The target is the heterocyst frequency control protein PatD from Oscillatoriales.

Target sequence: MLPEIHRQHYQRLYELLERLRQIALPETIPDRATLSKALPEVWQFFQEKILSLPADELDRQTASRVQSYQIEMHKQLKLLDTDVMFLQASRQPATIQQRQAQLGDRIKTLMGYCEAVLGSEE

Starting nanobody, numbered sequentially along the chain: EVQLVESGGGLVEAGGSLRLSCVASGLTFEDYAMAWFRQVPGQEREFVSHISAYSGRTYYADSVKGRFTISRDNAKNAMYLQMNELKPDDTAVYYCAAAKGYVRGPSDPEKYTFWGQGTQVTVSS

Modelled complex:
Amino acid sequence: MLPEIHRQHYQRLYELLERLRQIALPETIPDRATLSKALPEVWQFFQEKILSLPADELDRQTASRVQSYQIEMHKQLKLLDTDVMFLQASRQPATIQQRQAQLGDRIKTLMGYCEAVLGSEE
Amino acid sequence: EVQLVESGGGLVEAGGSLRLSCVASGLTFEDYAMAWFRQVPGQEREFVSHISAYSGRTYYADSVKGRFTISRDNAKNAMYLQMNELKPDDTAVYYCAAAKGYVRGPSDPEKYTFWGQGTQVTVSS
Repeated sequence: MLPEIHRQHYQRLYELLERLRQIALPETIPDRATLSKALPEVWQFFQEKILSLPADELDRQTASRVQSYQIEMHKQLKLLDTDVMFLQASRQPATIQQRQAQLGDRIKTLMGYCEAVLGSEE
Repeated sequence: EVQLVESGGGLVEAGGSLRLSCVASGLTFEDYAMAWFRQVPGQEREFVSHISAYSGRTYYADSVKGRFTISRDNAKNAMYLQMNELKPDDTAVYYCAAAKGYVRGPSDPEKYTFWGQGTQVTVSS
């Protein structure tokens, strides 16, 4: 069972990732200034509210599973930094579309990790 | 317009198998959690199974766990229910349901925004 404070923070991370996805994937040229501000906000929340969660409240099986997802989230966030950097440098429409698709797929992967930690408890 | 269309129902003997399909249109399927519910006349809809939008995690009612398998194919905008070892108690109208994003408490039919018309499954003894 995931404690309510853990649940609240993972739900919030999910919402921030959803917002980042919407900012990053317009049908037209991306809003580069808003994207540059939004990615650091996701990082700050992850570091301050996710990685800081006390694991000693979790049973051993849950703590191991959550730690594994946190490690994977951290790896994906580093790769997301790279995806955003490549998108921000892109000028050709086809390249922009390709970079938006890659970035969107990575954000969905991160949202899936949040889903897996949250589960579907009653 | 969003549409969910179930198919694959029918009459089968106890112990047999059926595979239900649900094809979706008018929504971005990959962003939706999907579920199967079933209903016997005069009873409330009963949760059968759920598959999450992004993680692919699956959840089952205890009465079907081990016998039914939910799956999805986002490229085809489709969800499936493989039903094995069917029992007369599985006789019902089976409904496809969809909810956008993360669903907490997938057994609650009020969590789902879109519903199909249903497909009849009848299991004879």

All structures here, and all verdicts on whether an edit helps or harms binding, come from computation rather than measurement.

## Variant 1: Y54F, G101P, S107L

With Y54F in CDR2 and G101P and S107L in CDR3, the modelled interface deteriorated sharply from the starting design, the first baseline. No reliable bound structure emerged. Binder Y54 had packed against target Y14, K108, M111 and E115 and hydrogen-bonded to R21, while binder S107 had bonded to target E122. Both replacements removed a hydroxyl, and proline restricted a flexible loop position, so any of the edits could have been responsible.

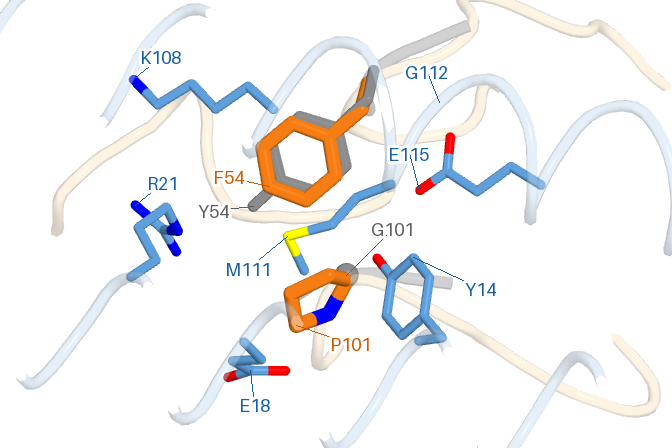
Y54F and G101P near target Y14, R21 and E115, with old side chains gray, new ones orange and target residues blue. These views use one predicted model apiece and draw its polar contacts as dashes; only those that persist from model to model count as bonds in the text.

## Variant 2: Y102F

Y102F, in CDR3, reduced predicted binding. Phenylalanine still packed on target Y14, E115 and L118, but lost the tyrosine's hydrogen bonds to target R7 and the G119 backbone, along with its contact with Q11. Further along the loop, binder G105 and P106 let go of target E121 and S120. The hydroxyl probably helped hold CDR3 in place.

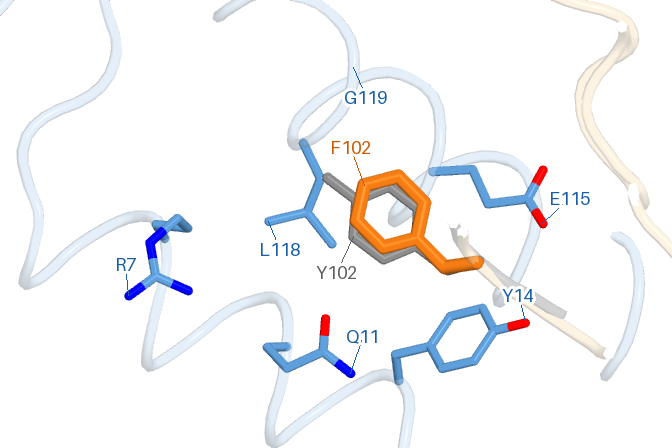
Y102F with target R7, Y14, L118 and G119.

## Variant 3: A53V, Y59S, R104M

The combination of A53V, Y59S and R104M came out far behind in the prediction, with no dependable placement of the nanobody. In CDR2, A53 had only grazed target E115, whereas Y59 had packed on and hydrogen-bonded to target S120. In CDR3, R104 had formed a salt bridge with target E4. Lost contacts or crowding by valine could explain the result.

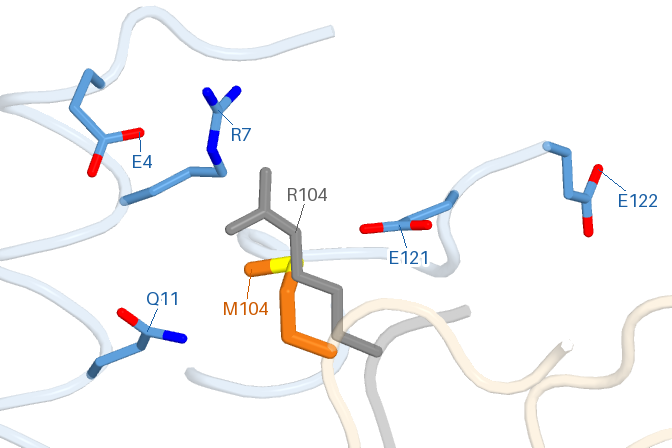
R104M with target E4, R7 and E121.

## Variant 4: R57M

The modelled interface improved with R57M, which became the baseline. This CDR2 arginine had packed on target A116 but sat close to the positively charged target R65. Methionine kept the packing without the charge, so the gain likely came from relieving repulsion.

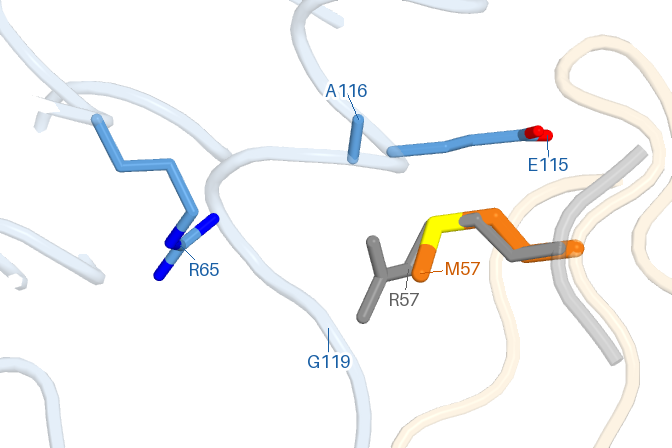
R57M with target R65 and A116.

## Variant 5: D31Y, Y54R, S55T

Together, D31Y, Y54R and S55T were predicted to destabilize the complex severely, and the model could not settle on a binding mode. D31Y removed the charge that had paired CDR1 with target R21. Y54R put a positive side chain where the ring had sat beside target R21 and K108, plausibly an electrostatic mismatch. S55T added a methyl to a residue bonded to target E115.

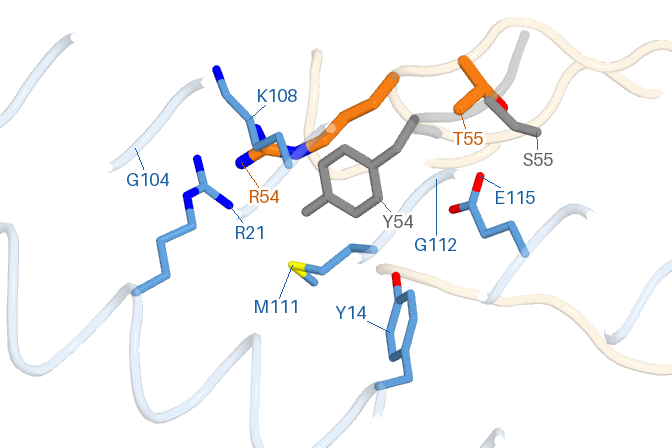
Y54R and S55T, laid onto the earlier design's pose, near target R21, K108 and E115.

## Variant 6: S52H, Y102Q, R104W

Predicted binding fell steeply with S52H, Y102Q and R104W, leaving no trustworthy complex to inspect. Binder S52 had hydrogen-bonded to target E115, and histidine may have been too bulky there. The CDR3 edits removed the ring lying against target Y14 and L118 and the charge paired with target E4. Their separate effects remained unknown.

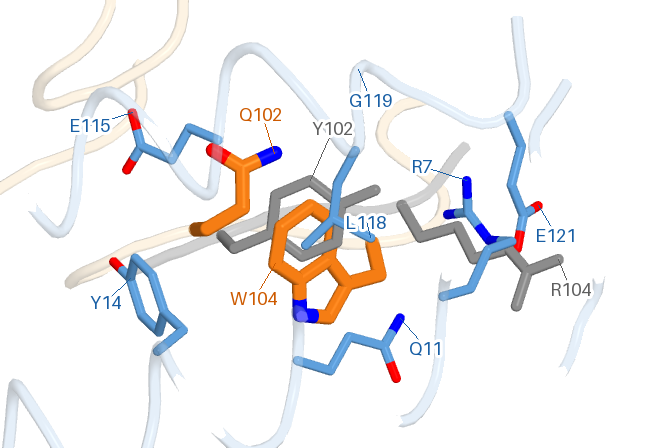
Y102Q and R104W with target R7, Y14, L118 and E121.

## Variant 7: D31Q, M57V, Y59L

D31Q, M57V and Y59L were predicted to diminish binding greatly. Glutamine still touched target R21 but could not replace the salt bridge. Valine traded target A116 for G119 and S120, while leucine reached only S120, where tyrosine had also covered G119. Binder Y102 lost its backbone hydrogen bond to target Y14, and binder P106 left target S120, suggesting that the disturbance spread into CDR3.

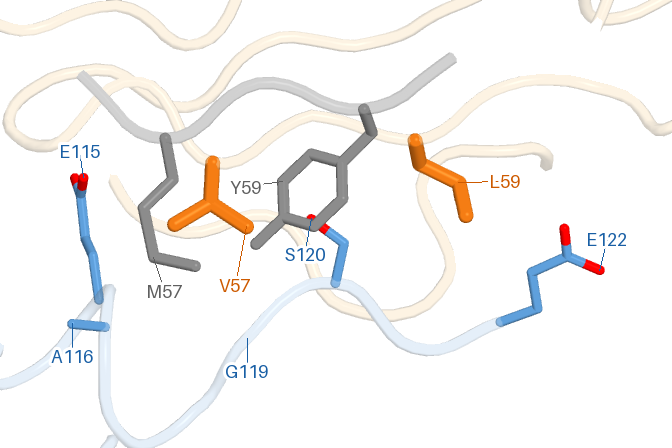
M57V and Y59L with target A116, G119 and S120.

## Variant 8: S52N, S55T, G105K

The variant carrying S52N, S55T and G105K came out behind in the prediction. Asparagine merely packed on target E115, where serine had hydrogen-bonded to it. Threonine kept its predecessor's bonds to E115 and added contact with target A116, and the CDR3 lysine reached target E122. The missing bond at binder position 52 was the most visible cost, though not a proven cause.

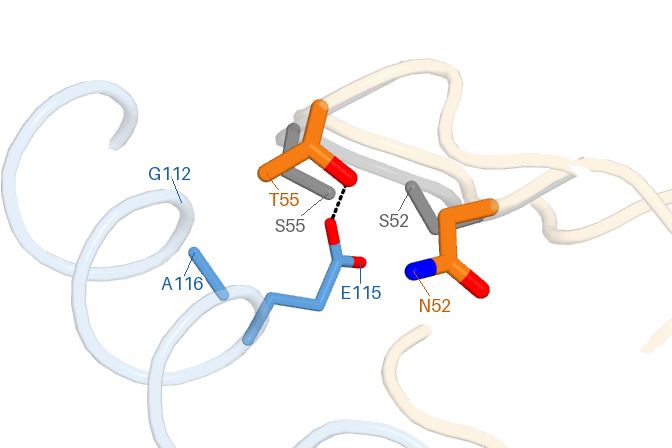
S55T and S52N with target G112, E115 and A116.

## Variant 9: Y54H, G101D, P106S

The modelled interface deteriorated badly under Y54H, G101D and P106S, and no convincing bound arrangement was found. Histidine offered a smaller, more polar ring to the patch around target Y14 and M111. Aspartate added charge where glycine had just brushed target Y14, and serine replaced the rigid proline resting on target S120. Each was a plausible liability.

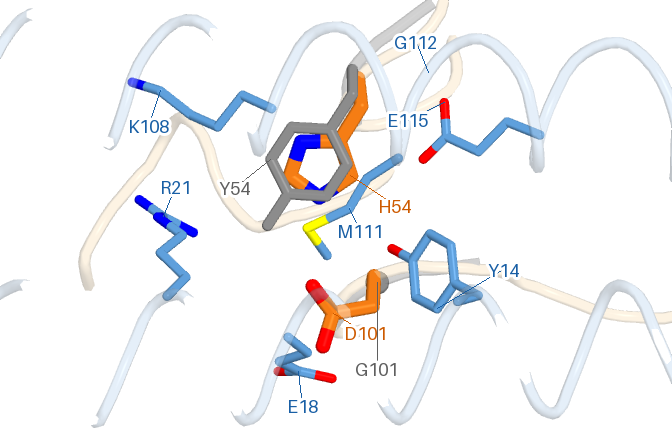
Y54H and G101D, laid onto the earlier design's pose, near target Y14, E18 and M111.

## Variant 10: K100R, G105K

The CDR3 edits K100R and G105K were predicted to stabilize the complex, and both were carried forward. Arginine formed a salt bridge with target E18, which lysine had hardly reached, although it also approached target R21. Binder K105 packed on target E122, as did P106. Binder R104 left target E4 and R7 and gained a backbone hydrogen bond with E121. The loop appeared to sit better against the target's acidic tail.

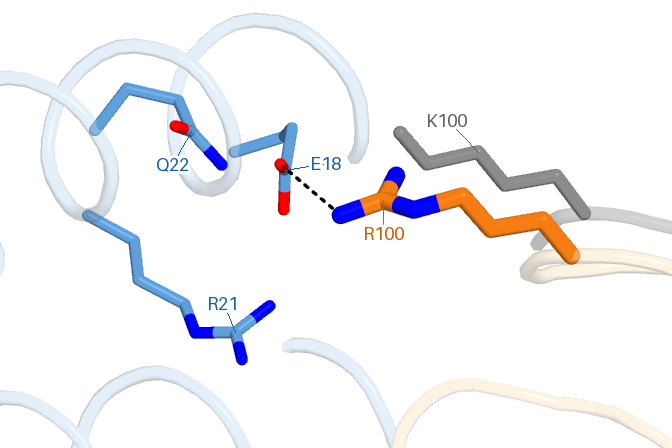
K100R with target E18, R21 and Q22.

## Variant 11: R100K

Reverting with R100K left predicted binding essentially unchanged, so the baseline kept arginine. Lysine made no lasting target contact, losing both the bridge to target E18 and the unfavorable approach to R21, while binder E30 picked up a bridge to R21. These effects may have cancelled. The result pointed to G105K as the main source of the preceding gain.

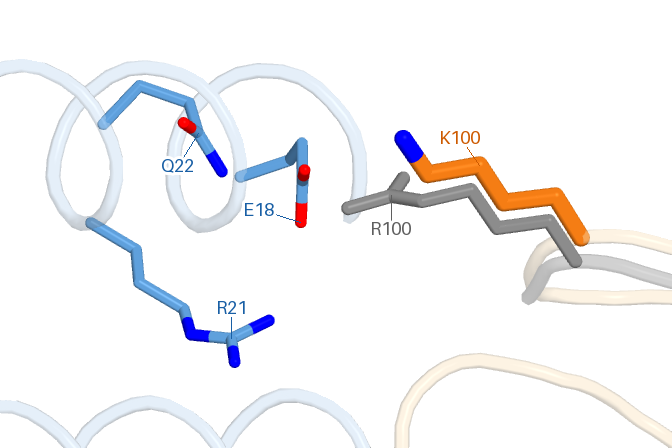
R100K with target E18, R21 and Q22.

## Variant 12: Y54I, K105T

Y54I with K105T finished far behind the baseline in the prediction. Isoleucine retained the tyrosine's packing partners and added target G112, but could not hydrogen-bond to R21. Threonine gave up target E122 and only skimmed E121. Binder Y102 also lost its backbone bond to target Y14 and its packing on E115. Hydrophobic contact alone may have been insufficient at position 54, though losing the lysine could have mattered too.

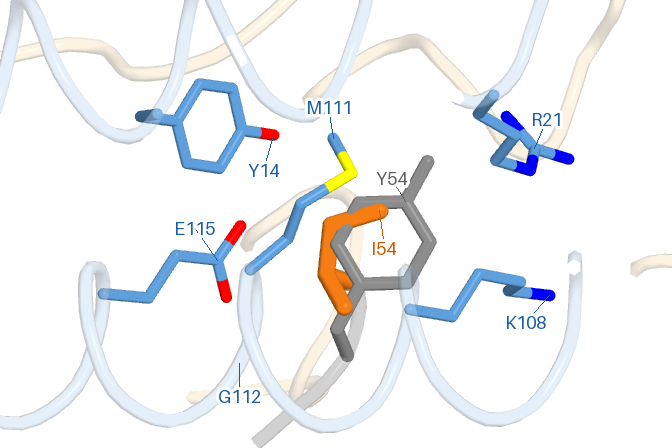
Y54I with target Y14, R21, M111 and G112.

## Variant 13: S55Y, R104S, D108R

S55Y, R104S and D108R were predicted to boost binding, and all entered the baseline. Tyrosine gave up serine's side-chain bond to target E115 but kept the backbone one, spread across target Y69, G112, Y113 and A116, and hydrogen-bonded to Y69. Binder S104 kept its backbone bond to target E121 while shedding arginine's salt bridge there and its bond to Q11. Binder R108 formed a salt bridge with target E122, where aspartate had made no steady contact. The broader packing and new charge pair both plausibly helped.

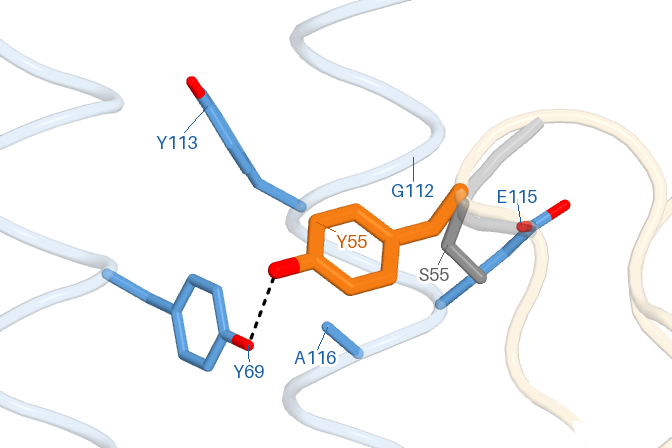
S55Y with target Y69, G112, Y113 and A116.

## Variant 14: A53Y, S104P

Predicted binding was much reduced by A53Y and S104P. Proline preserved serine's contacts with target E121. The new tyrosine packed on target Y14 and E115 and bonded to both, but neighboring binder Y54 lost target Y14, R21 and M111 and shifted to T109. The added ring seems to have displaced a better-placed one.

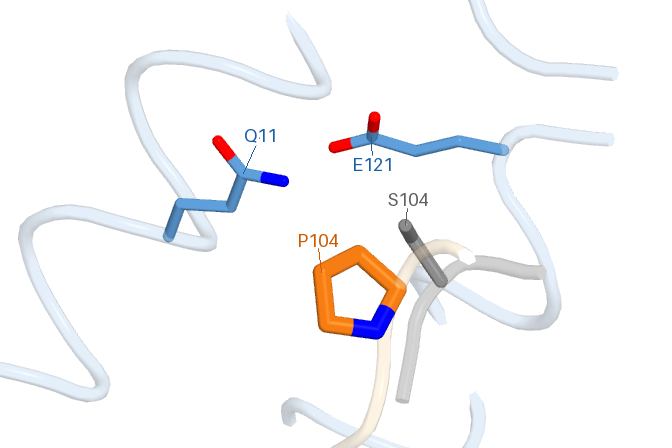
S104P with target Q11 and E121.

## Variant 15: Y54D, P106N

Y54D and P106N were predicted to destabilize the complex heavily, with no credible docked structure. Although aspartate might have suited nearby target R21 and K108, it lacked a ring to cover Y14 and M111 and brought negative charge near E115. Asparagine also removed the proline that had packed on target S120.

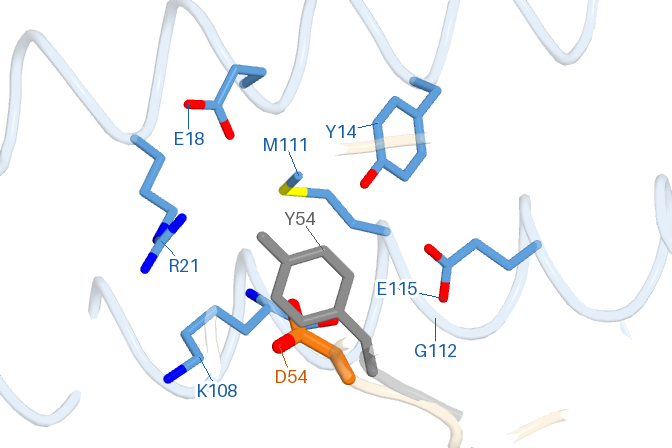
Y54D with target Y14, R21, K108, M111 and E115.

## Variant 16: S52A, Y59I, S104Y

With S52A, Y59I and S104Y, the modelled interface deteriorated considerably. Alanine lost the hydrogen bond to target E115. Isoleucine packed on target S120 and E122 but no longer bonded to the S120 backbone. Tyrosine at 104 touched target R7 and E121 without the backbone bond to E121. Binder Y55, M57 and K105 lost contacts as well, suggesting that the new packing could not make up for the missing hydrogen bonds.

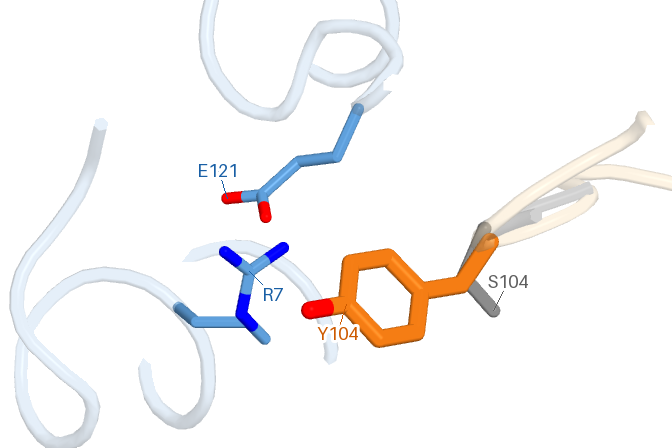
S104Y with target R7 and E121.

## What the predictions favor

The best design was variant 13, which carried S55Y, R57M, K100R, R104S, G105K and D108R. It had a confidently modelled interface and came out far ahead of the start in the prediction.

Final sequence: EVQLVESGGGLVEAGGSLRLSCVASGLTFEDYAMAWFRQVPGQEREFVSHISAYYGMTYYADSVKGRFTISRDNAKNAMYLQMNELKPDDTAVYYCAAARGYVSKPSRPEKYTFWGQGTQVTVSS

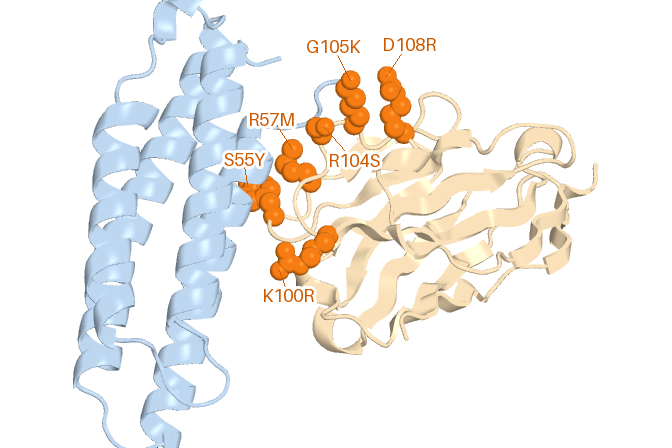
The final complex, with the target pale blue, the binder pale orange and side chains that differ from the start as orange spheres.

The predictions favor tyrosines that both pack and hydrogen-bond: binder Y54 between target Y14, R21 and M111, Y55 against target Y69, Y59 on target S120, and Y102 by target Y14, L118 and G119. Only Y102 was tested alone, but every variant replacing Y54 or Y59 also fared poorly. Target E115 appears to want a small hydrogen-bonding partner such as binder S52, with a small neighbor at 53.

Charge should follow the local surface. The models favor acidic binder residues at 30 and 31 facing target K108 and R21, a neutral methionine at 57 near target R65, and basic residues at 105 and 108 beside target E121 and E122. Position 100 accepts arginine or lysine, and serine suffices at 104. The predictions argue against placing like charges together, crowding binder Y54, or trading these hydrogen bonds for packing alone.